A tyrosine in a surface loop is the most distinctive residue of this site, offering both an aromatic face and a hydroxyl for hydrogen bonding. It belongs to the target, a bacterial HypC/HybG/HupF family hydrogenase formation chaperone. The binder is a nanobody.

Target sequence: MCLGVPGKIVDIYEKSSLRMGKVDFSGVTREACLEYVPDAQIGDYTVIHVGFAISLLSEEEAMASLETLREIVDLEDELGLNDPISGQTSTNQSTS

Starting nanobody: EVQLVESGGGLVQAGGSLRLSCAASGFTFIILGMTWYRQAPGKEREWVAAILRDGFLYYADSVKGRFTISRDNSKNTVYLQMNSLKPEDTAVYYCNVDEDDGDGGIDPYWGQGTQVTVSS

Co-folded model of the target and the binder:
């Protein structure tokens, strides 16, 4: 699942005497156990690990985490754009 | 059919130790995690310690440094080593198993509980 990616709690309910919730990850919803974060409420952000919500995040913390993940993806794209992919020699410039 | 067999409870003096066991069998899908809960008379049930499928460990603040959860994968058995016990640890301890239901959801199961009593 989305380990380390924060999701937003959109529903809370009881199942077999456990506090459970549905967590939205940018349109993908997953069920999770909320017992480890008893203060969780709908609208809170959480990190889920193996089906268990393990921490609550402020909206600010969640947005910062998402921005960090986006920066990592952007960096990988930038490095990939700099890799020599083919042996084209038309306007080839080594190094530079 | 899922079965959970808890053992290891008993009476112990403050400062003592106990080791609880929870053996799980009969599951159809993957066990996502095993959690110890406890409930003292007149109090709400609270989680204590968990071990997840990937080995991640999680502890309630009230037991950190005193309790250790571990697993024997060959036996599908989880242990809770309880050291430096306090009268406040007196409770019925329940094993809970969360099974992946094969469809993105979670099926929880409970044991019958084992009594832990810590005398001063």
């Amino acid at each position: 699942m989305c380990l380390g990616v924060p999701g937003k709690i959109v529903d809370i309910y009881e199942k077999s005497s456990l506090r459970m919730g549905k967590v939205d990850f940018s349109g993908v919803t997953r069920e999770a156990c909320l017992e480890y974060v008893p203060d969780a409420q709908i609208g809170d952000y959480t990190v889920i690990h193996v089906g268990f919500a393990i921490s609550l995040l402020s909206e600010e913390e969640a947005m910062a985490s998402l921005e960090t993940l986006r920066e990592i993806v952007d960096l990988e794209d930038e490095l990939g754009l700099n890799d020599p992919i083919s042996g084209q020699t038309s306007t080839n410039q080594s190094t530079s | 059919e899922v079965q959970l067999v808890e053992s290891g409870g008993g009476l112990v003096q403050a400062g003592g130790s106990l080791r609880l066991s929870c053996a799980a069998s009969g599951f159809t899908f993957i066990i996502l995690g095993m959690t110890w809960y406890r409930q003292a008379p007149g109090k709400e049930r609270e989680w204590v310690a968990a071990i997840l499928r990937d080995g991640f460990l999680y502890y309630a603040d009230s037991v950190k440094g005193r309790f250790t959860i571990s697993r024997d994968n060959s036996k599908n058995t989880v242990y809770l080593q309880m050291n430096s016990l306090k009268p406040e640890d007196t409770a019925v301890y329940y094993c809970n198993v969360d099974e992946d239901d094969g469809d993105g959801g979670i099926d929880p199961y409970w044991g019958q509980g084992t009594q832990v009593t810590v005398s001063s």

Every structure and outcome here is computed, with no assay behind it. Numbering runs sequentially along each chain and follows no antibody scheme.

That tyrosine, target Y36, starts out surrounded by binder T35, W47, A50 and Y58. CDR2 also covers target H49, V50, F52 and I54, while CDR3 reaches target K15, L18, M20 and E31. Each variant is built on and compared with the parent, the best design so far.

## Variant 1: L52F/Y58D

Let's talk about L52F/Y58D. It hurts predicted binding. In the parent's CDR2, L52 rests against target H49, V50 and F52, while Y58 touches target Y36 and I54 and hydrogen-bonds to the latter's backbone. The variant cannot be placed reliably. Crowding at 52 or a charge beside greasy residues at 58 could be responsible.

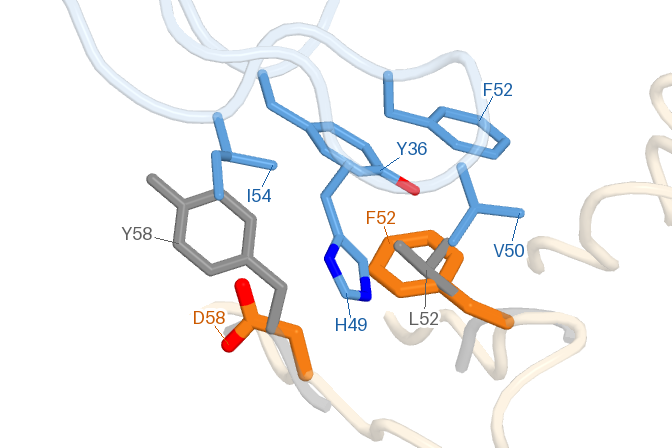
L52F/Y58D near target Y36, H49, V50, F52 and I54, with old side chains gray, new ones orange and target residues blue. Throughout, dashed lines are the polar contacts of just the one model drawn; some don't hold up in repeat predictions, and the text doesn't count them.

## Variant 2: G33W/T35F/L52S

The binder with G33W/T35F/L52S is predicted to underperform the parent badly. In CDR1, G33 only grazes target F52, and T35 hydrogen-bonds to target Y36. No dependable pose emerges, but the large rings may not fit, and serine gives up leucine's hydrophobic surface.

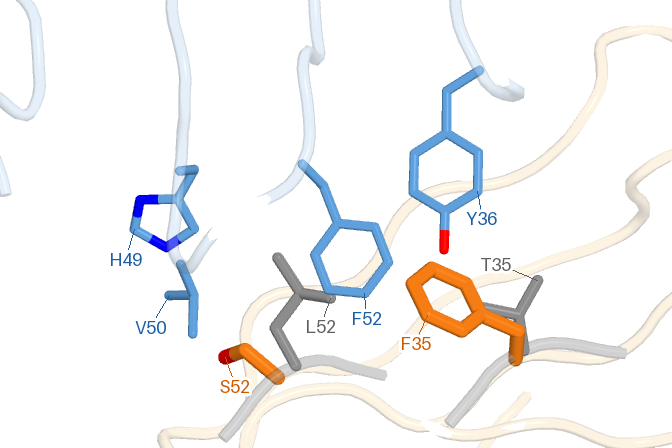
T35F and L52S, overlaid on the parent's pose, near target Y36, H49, V50 and F52.

## Variant 3: D54T/G104S

Looking at D54T/G104S, the predicted binding verdict is strongly unfavorable. D54 in CDR2 hydrogen-bonds to target H49, and G104 in CDR3 lies at the edge of target E31. The variant's placement is uncertain. It may miss either the carboxylate or glycine's backbone freedom.

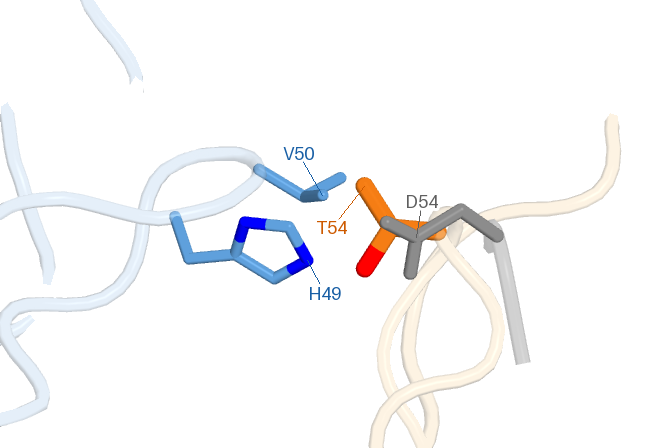
D54T, overlaid on the parent's pose, near target H49 and V50.

## Variant 4: D98I

The D98I variant's predicted affinity rises above the parent's. Both side chains at this CDR3 position touch target F52, but isoleucine presumably suits the ring better than a charged group that prefers water. Binder I106 also shifts from target G51 toward E31 and C33. D98I is carried forward.

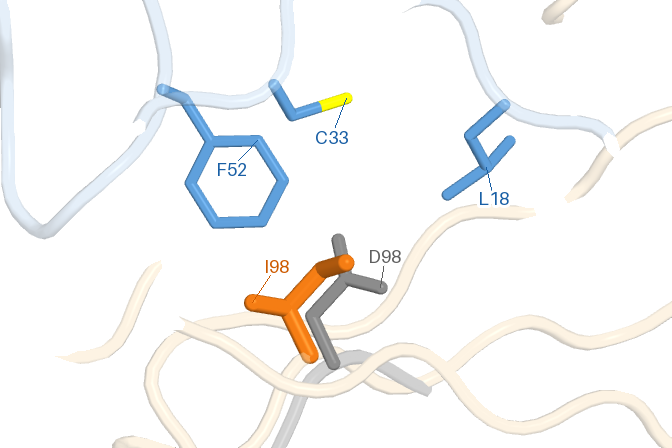
D98I near target L18, C33 and F52.

## Variant 5: G33D/I106Y

Now consider G33D/I106Y. It weakens modelled binding. D33 puts a charge against target F52. In CDR3, Y106 keeps isoleucine's contacts with target M20, E31 and A32, but exchanges a backbone hydrogen bond to target K15 for a bond to the G51 backbone. Binder G104 loses its backbone bond to target E31. Either change could carry the cost.

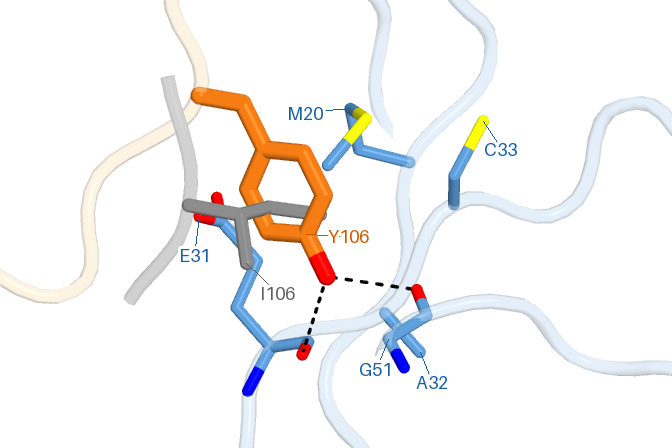
I106Y near target M20, E31, A32, C33 and G51.

## Variant 6: T35I/P108L

The binder with T35I/P108L is expected to fall far short of the parent. Isoleucine lacks the hydroxyl that T35 offers target Y36, and leucine replaces a rigid CDR3 proline lying against target K15, S16 and L18. Without a trustworthy pose, the cause stays open.

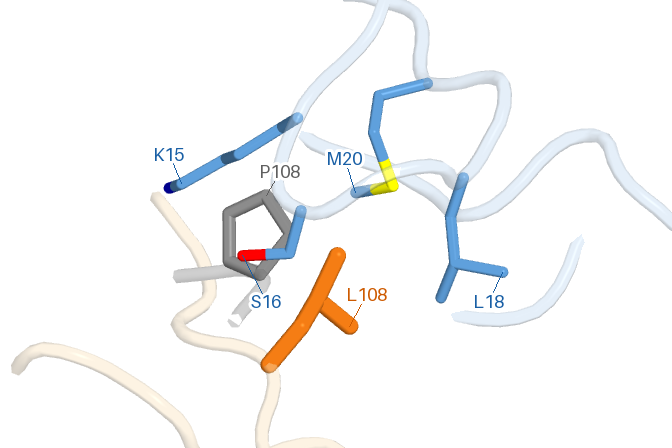
P108L near target K15, S16, L18 and M20.

## Variant 7: I106N/P108Q

For I106N/P108Q, the computed binding verdict is unfavorable. N106 retains the backbone bonds to target K15 and E31 but loses isoleucine's packing against M20, E31, A32 and C33. Q108 keeps proline's neighbors, although the salt bridge from binder D107 to target K15 disappears. The lost packing suggests that 106 needs a hydrophobic side chain.

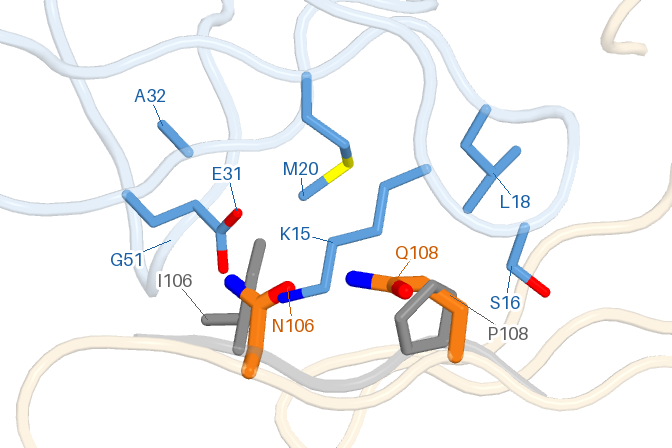
I106N/P108Q near target K15, S16, L18, M20, E31, A32 and G51.

## Variant 8: Y58I/I106L

The Y58I/I106L variant's affinity probably exceeds the parent's, by prediction. Y58 was touching target I54, whereas I58 leans on target Y36. L106 preserves the backbone bonds and the hydrophobic character, reaching target G51 instead of C33. Framework Y37 also gains a hydrogen bond to target E35. The changes share the credit, and both join the parent.

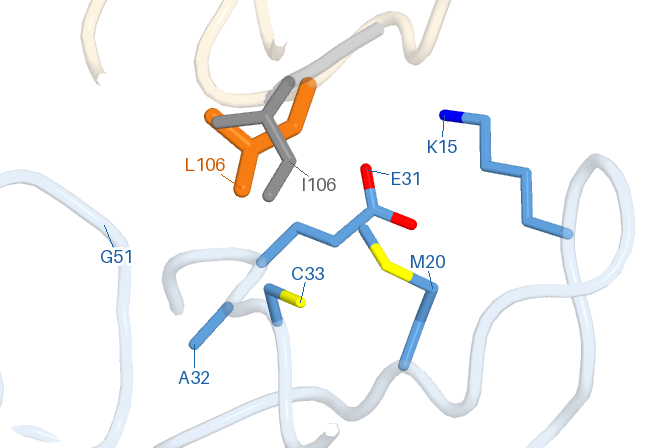
I106L near target K15, M20, E31, A32, C33 and G51.

## Variant 9: T35L/L52T

Let's talk about T35L/L52T. It sharply reduces predicted binding. L35 touches target Y36 and F52 but cannot form threonine's hydrogen bond. T52 still meets target H49 and F52 and adds V50, though with a smaller, more polar side chain. The extra contacts apparently do not make up for the altered chemistry.

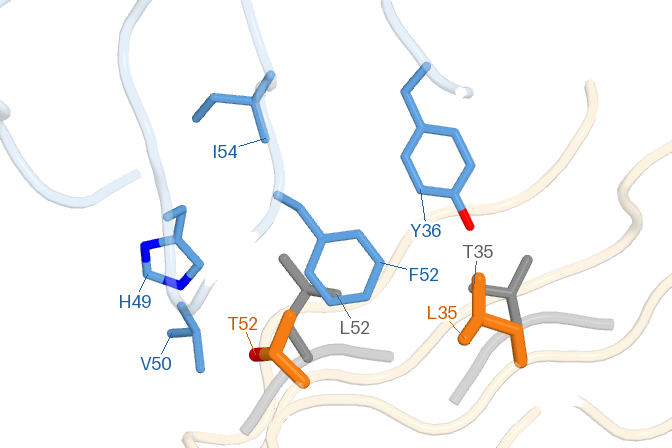
T35L/L52T near target Y36, H49, V50, F52 and I54.

## Variant 10: R53Y/L106F

The binder with R53Y/L106F underperforms the parent in the model. CDR2 position 53 only brushes target V50 either way, and F106 has the same partners as leucine. However, the links from binder G104 to target E31 and binder D107 to target K15 vanish, so the ring may be nudging CDR3 aside.

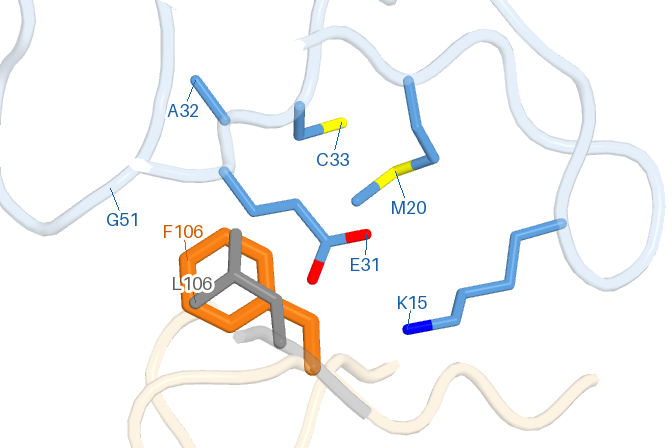
L106F near target K15, M20, E31, A32, C33 and G51.

## Variant 11: L52R/L106Y/P108H

Looking at L52R/L106Y/P108H, the predicted binding verdict is very unfavorable. A long, charged arginine replaces the leucine beside target H49 and F52, while bulkier rings enter CDR3 where the parent meets target M20 and L18. No convincing pose is found, so the blame cannot be divided.

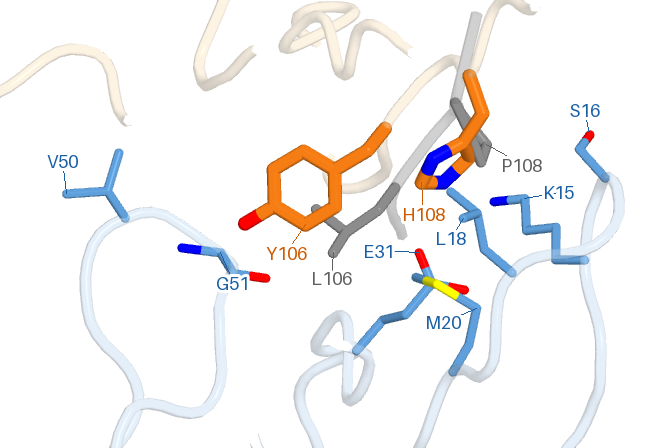
L106Y and P108H near target K15, S16, L18, M20, E31, V50 and G51.

## Variant 12: T35K/I98L

The T35K/I98L variant's computed affinity sinks far below the parent's. K35 loses threonine's hold on target Y36 and lies against target F52, a poor neighbor for a charge. L98 keeps target C33 and F52 but releases L18. Lysine is the likelier culprit, though it is not tested alone.

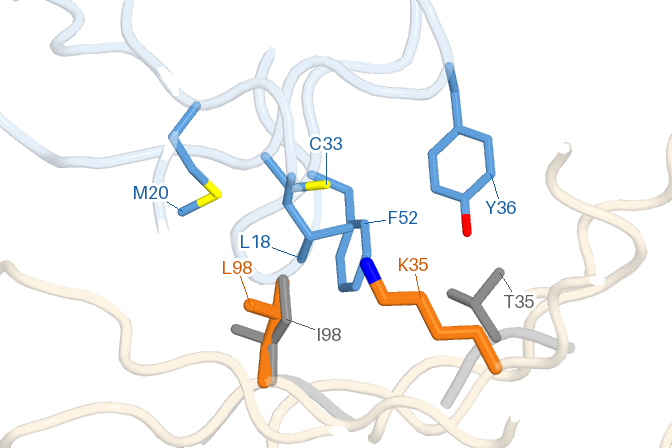
T35K/I98L near target L18, M20, C33, Y36 and F52.

## Variant 13: I58T/P108T

Take I58T/P108T. It lowers expected affinity. T58 still touches target Y36, with less hydrophobic surface. T108 hydrogen-bonds to target S16 and stays near L18, but loses proline's contact with K15. Binder G104 and D107 also lose their links to the target, perhaps because CDR3 is looser.

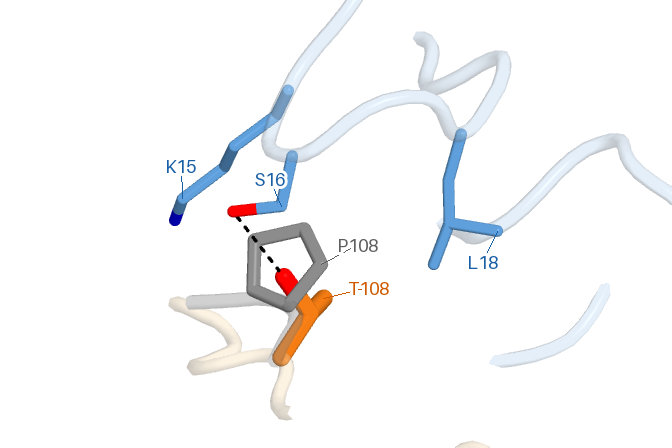
P108T near target K15, S16 and L18.

## Variant 14: L32Y/I98V/P108L

The binder with L32Y/I98V/P108L roughly matches the parent's predicted affinity. Y32 in CDR1 keeps leucine's contact with target V50. The shorter V98 holds only target F52, giving up L18 and C33, while L108 adds target M20. Some polar links disappear, including binder D54's bond to target H49. Gains and losses may cancel, and the parent stays.

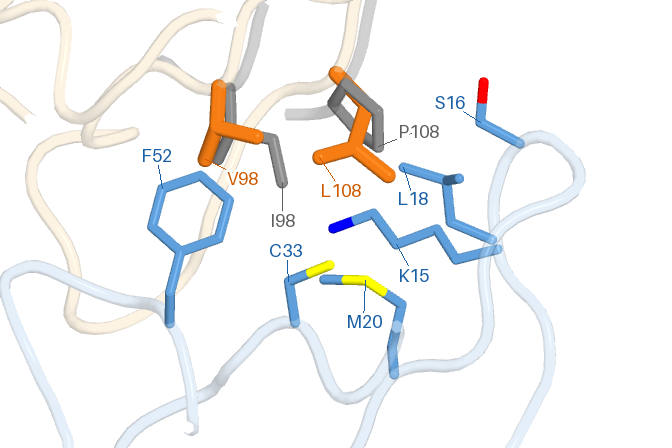
I98V and P108L near target K15, S16, L18, M20, C33 and F52.

## Variant 15: F29G

For F29G, the modelled binding verdict is neutral. Neither residue at this CDR1 position touches the target consistently, which may explain the tolerance, although hydrogen bonds to target E31 and E35 drop out elsewhere. The parent is unchanged.

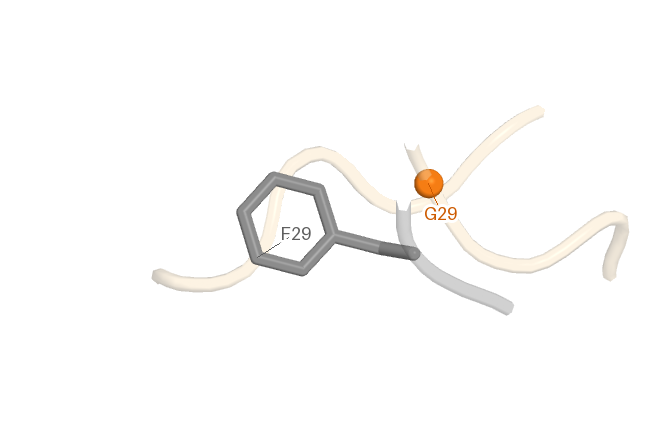
F29G, with no target residue close enough to be drawn.

## Variant 16: F56Y/I58V

The F56Y/I58V variant's predicted affinity stays about level with the parent's. Y56 covers target H49 and I54 as phenylalanine does, and V58 still meets target Y36. These conservative CDR2 changes preserve the contacts and are not adopted.

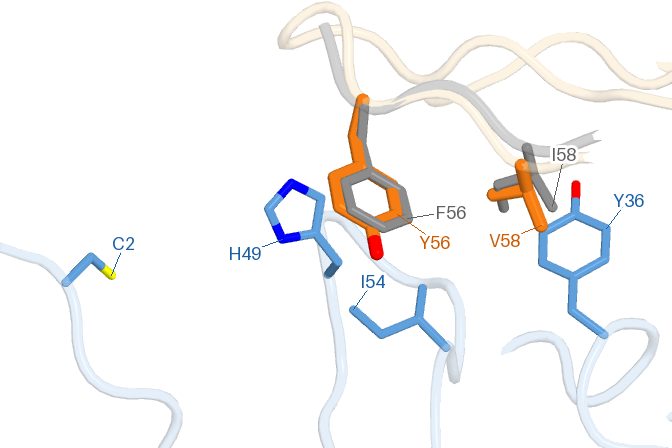
F56Y/I58V near target C2, Y36, H49 and I54.

## Variant 17: F29G/L32F/D103Y

Let's talk about F29G/L32F/D103Y. It helps predicted binding. F32 extends leucine's contact with target V50 to G51, and binder R53 settles against V50 too. Positions 29 and 103 make no lasting target contact before or after. F29G alone was neutral, which points toward the other changes without separating them. All three enter the parent.

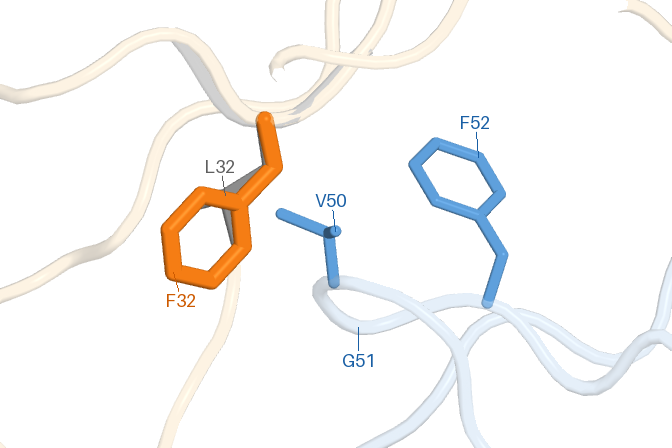
L32F near target V50, G51 and F52.

## Variant 18: F32N

The binder with F32N is expected to bind about as well as the parent. Asparagine gives up target G51 but stays against V50 and hydrogen-bonds to its backbone. A polar bond can apparently stand in for the ring here. The parent keeps F32.

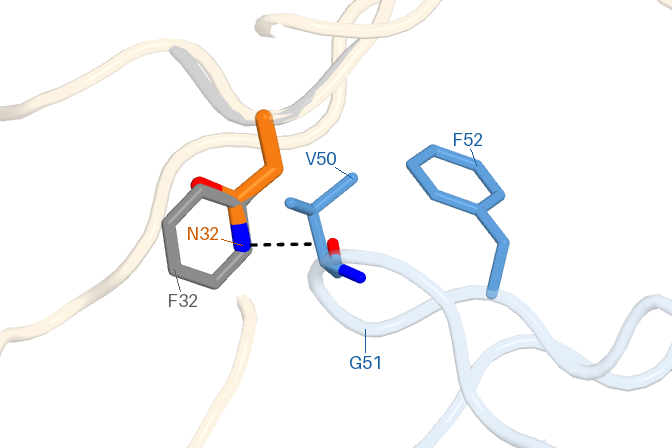
F32N near target V50, G51 and F52.

## Variant 19: I98W

Looking at I98W, the computed binding verdict is strongly unfavorable. Isoleucine touches only target F52 in this parent, whereas tryptophan also reaches L18, M20 and C33. Meanwhile, binder L106 loses its packing against target M20 and E31. The large ring seems to gain contacts by displacing a neighbor.

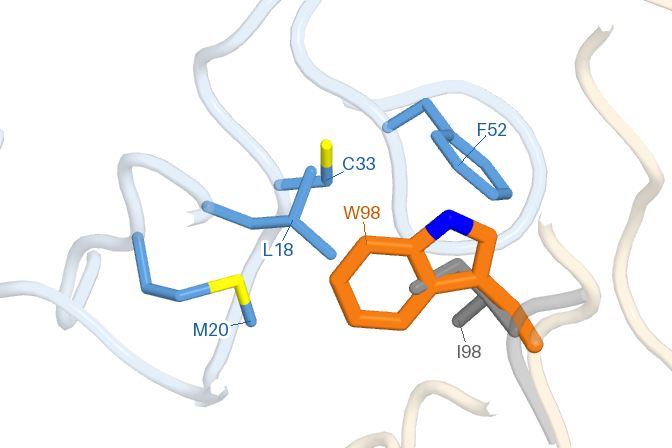
I98W near target L18, M20, C33 and F52.

## What the predictions favor

The best design overall is variant 17, carrying F29G/L32F/Y58I/D98I/D103Y/I106L. Its predicted binding is far better than the starting nanobody's, with moderate confidence in the modelled interface.

Final sequence: EVQLVESGGGLVQAGGSLRLSCAASGFTGIIFGMTWYRQAPGKEREWVAAILRDGFLIYADSVKGRFTISRDNSKNTVYLQMNSLKPEDTAVYYCNVIEDDGYGGLDPYWGQGTQVTVSS

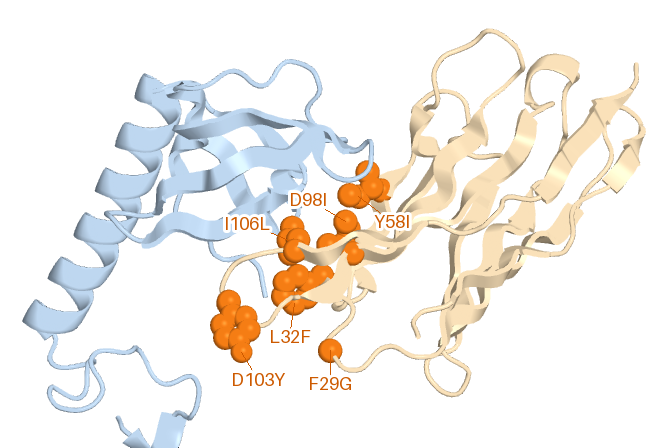
The final complex, with the target pale blue, the binder pale orange and side chains that differ from the start as orange spheres.

The predictions favor medium-sized aliphatic side chains in CDR3: isoleucine at 98 against target F52, and leucine at 106 beside target M20 and A32, with its backbone bonded to target K15 and E31. Around target Y36, they favor the hydrogen-bonding T35 and a hydrophobic residue such as isoleucine at 58. Framework Y37, R45, W47 and W110 hold the target's loops around S17 and E35 and are never varied.

Keep L52 and D54 beside target H49, and an aromatic ring at 56. Every variant replacing binder T35, L52 or D54 fares worse, though always with other changes present. Binder positions 29 and 32 are more forgiving, and 108 can take leucine in at least one combination. Avoid a charge against target F52, tryptophan at 98, and probably aromatic or polar residues at 106. In these models, a side chain that fits among its neighbors is worth more than one that simply touches more of the target.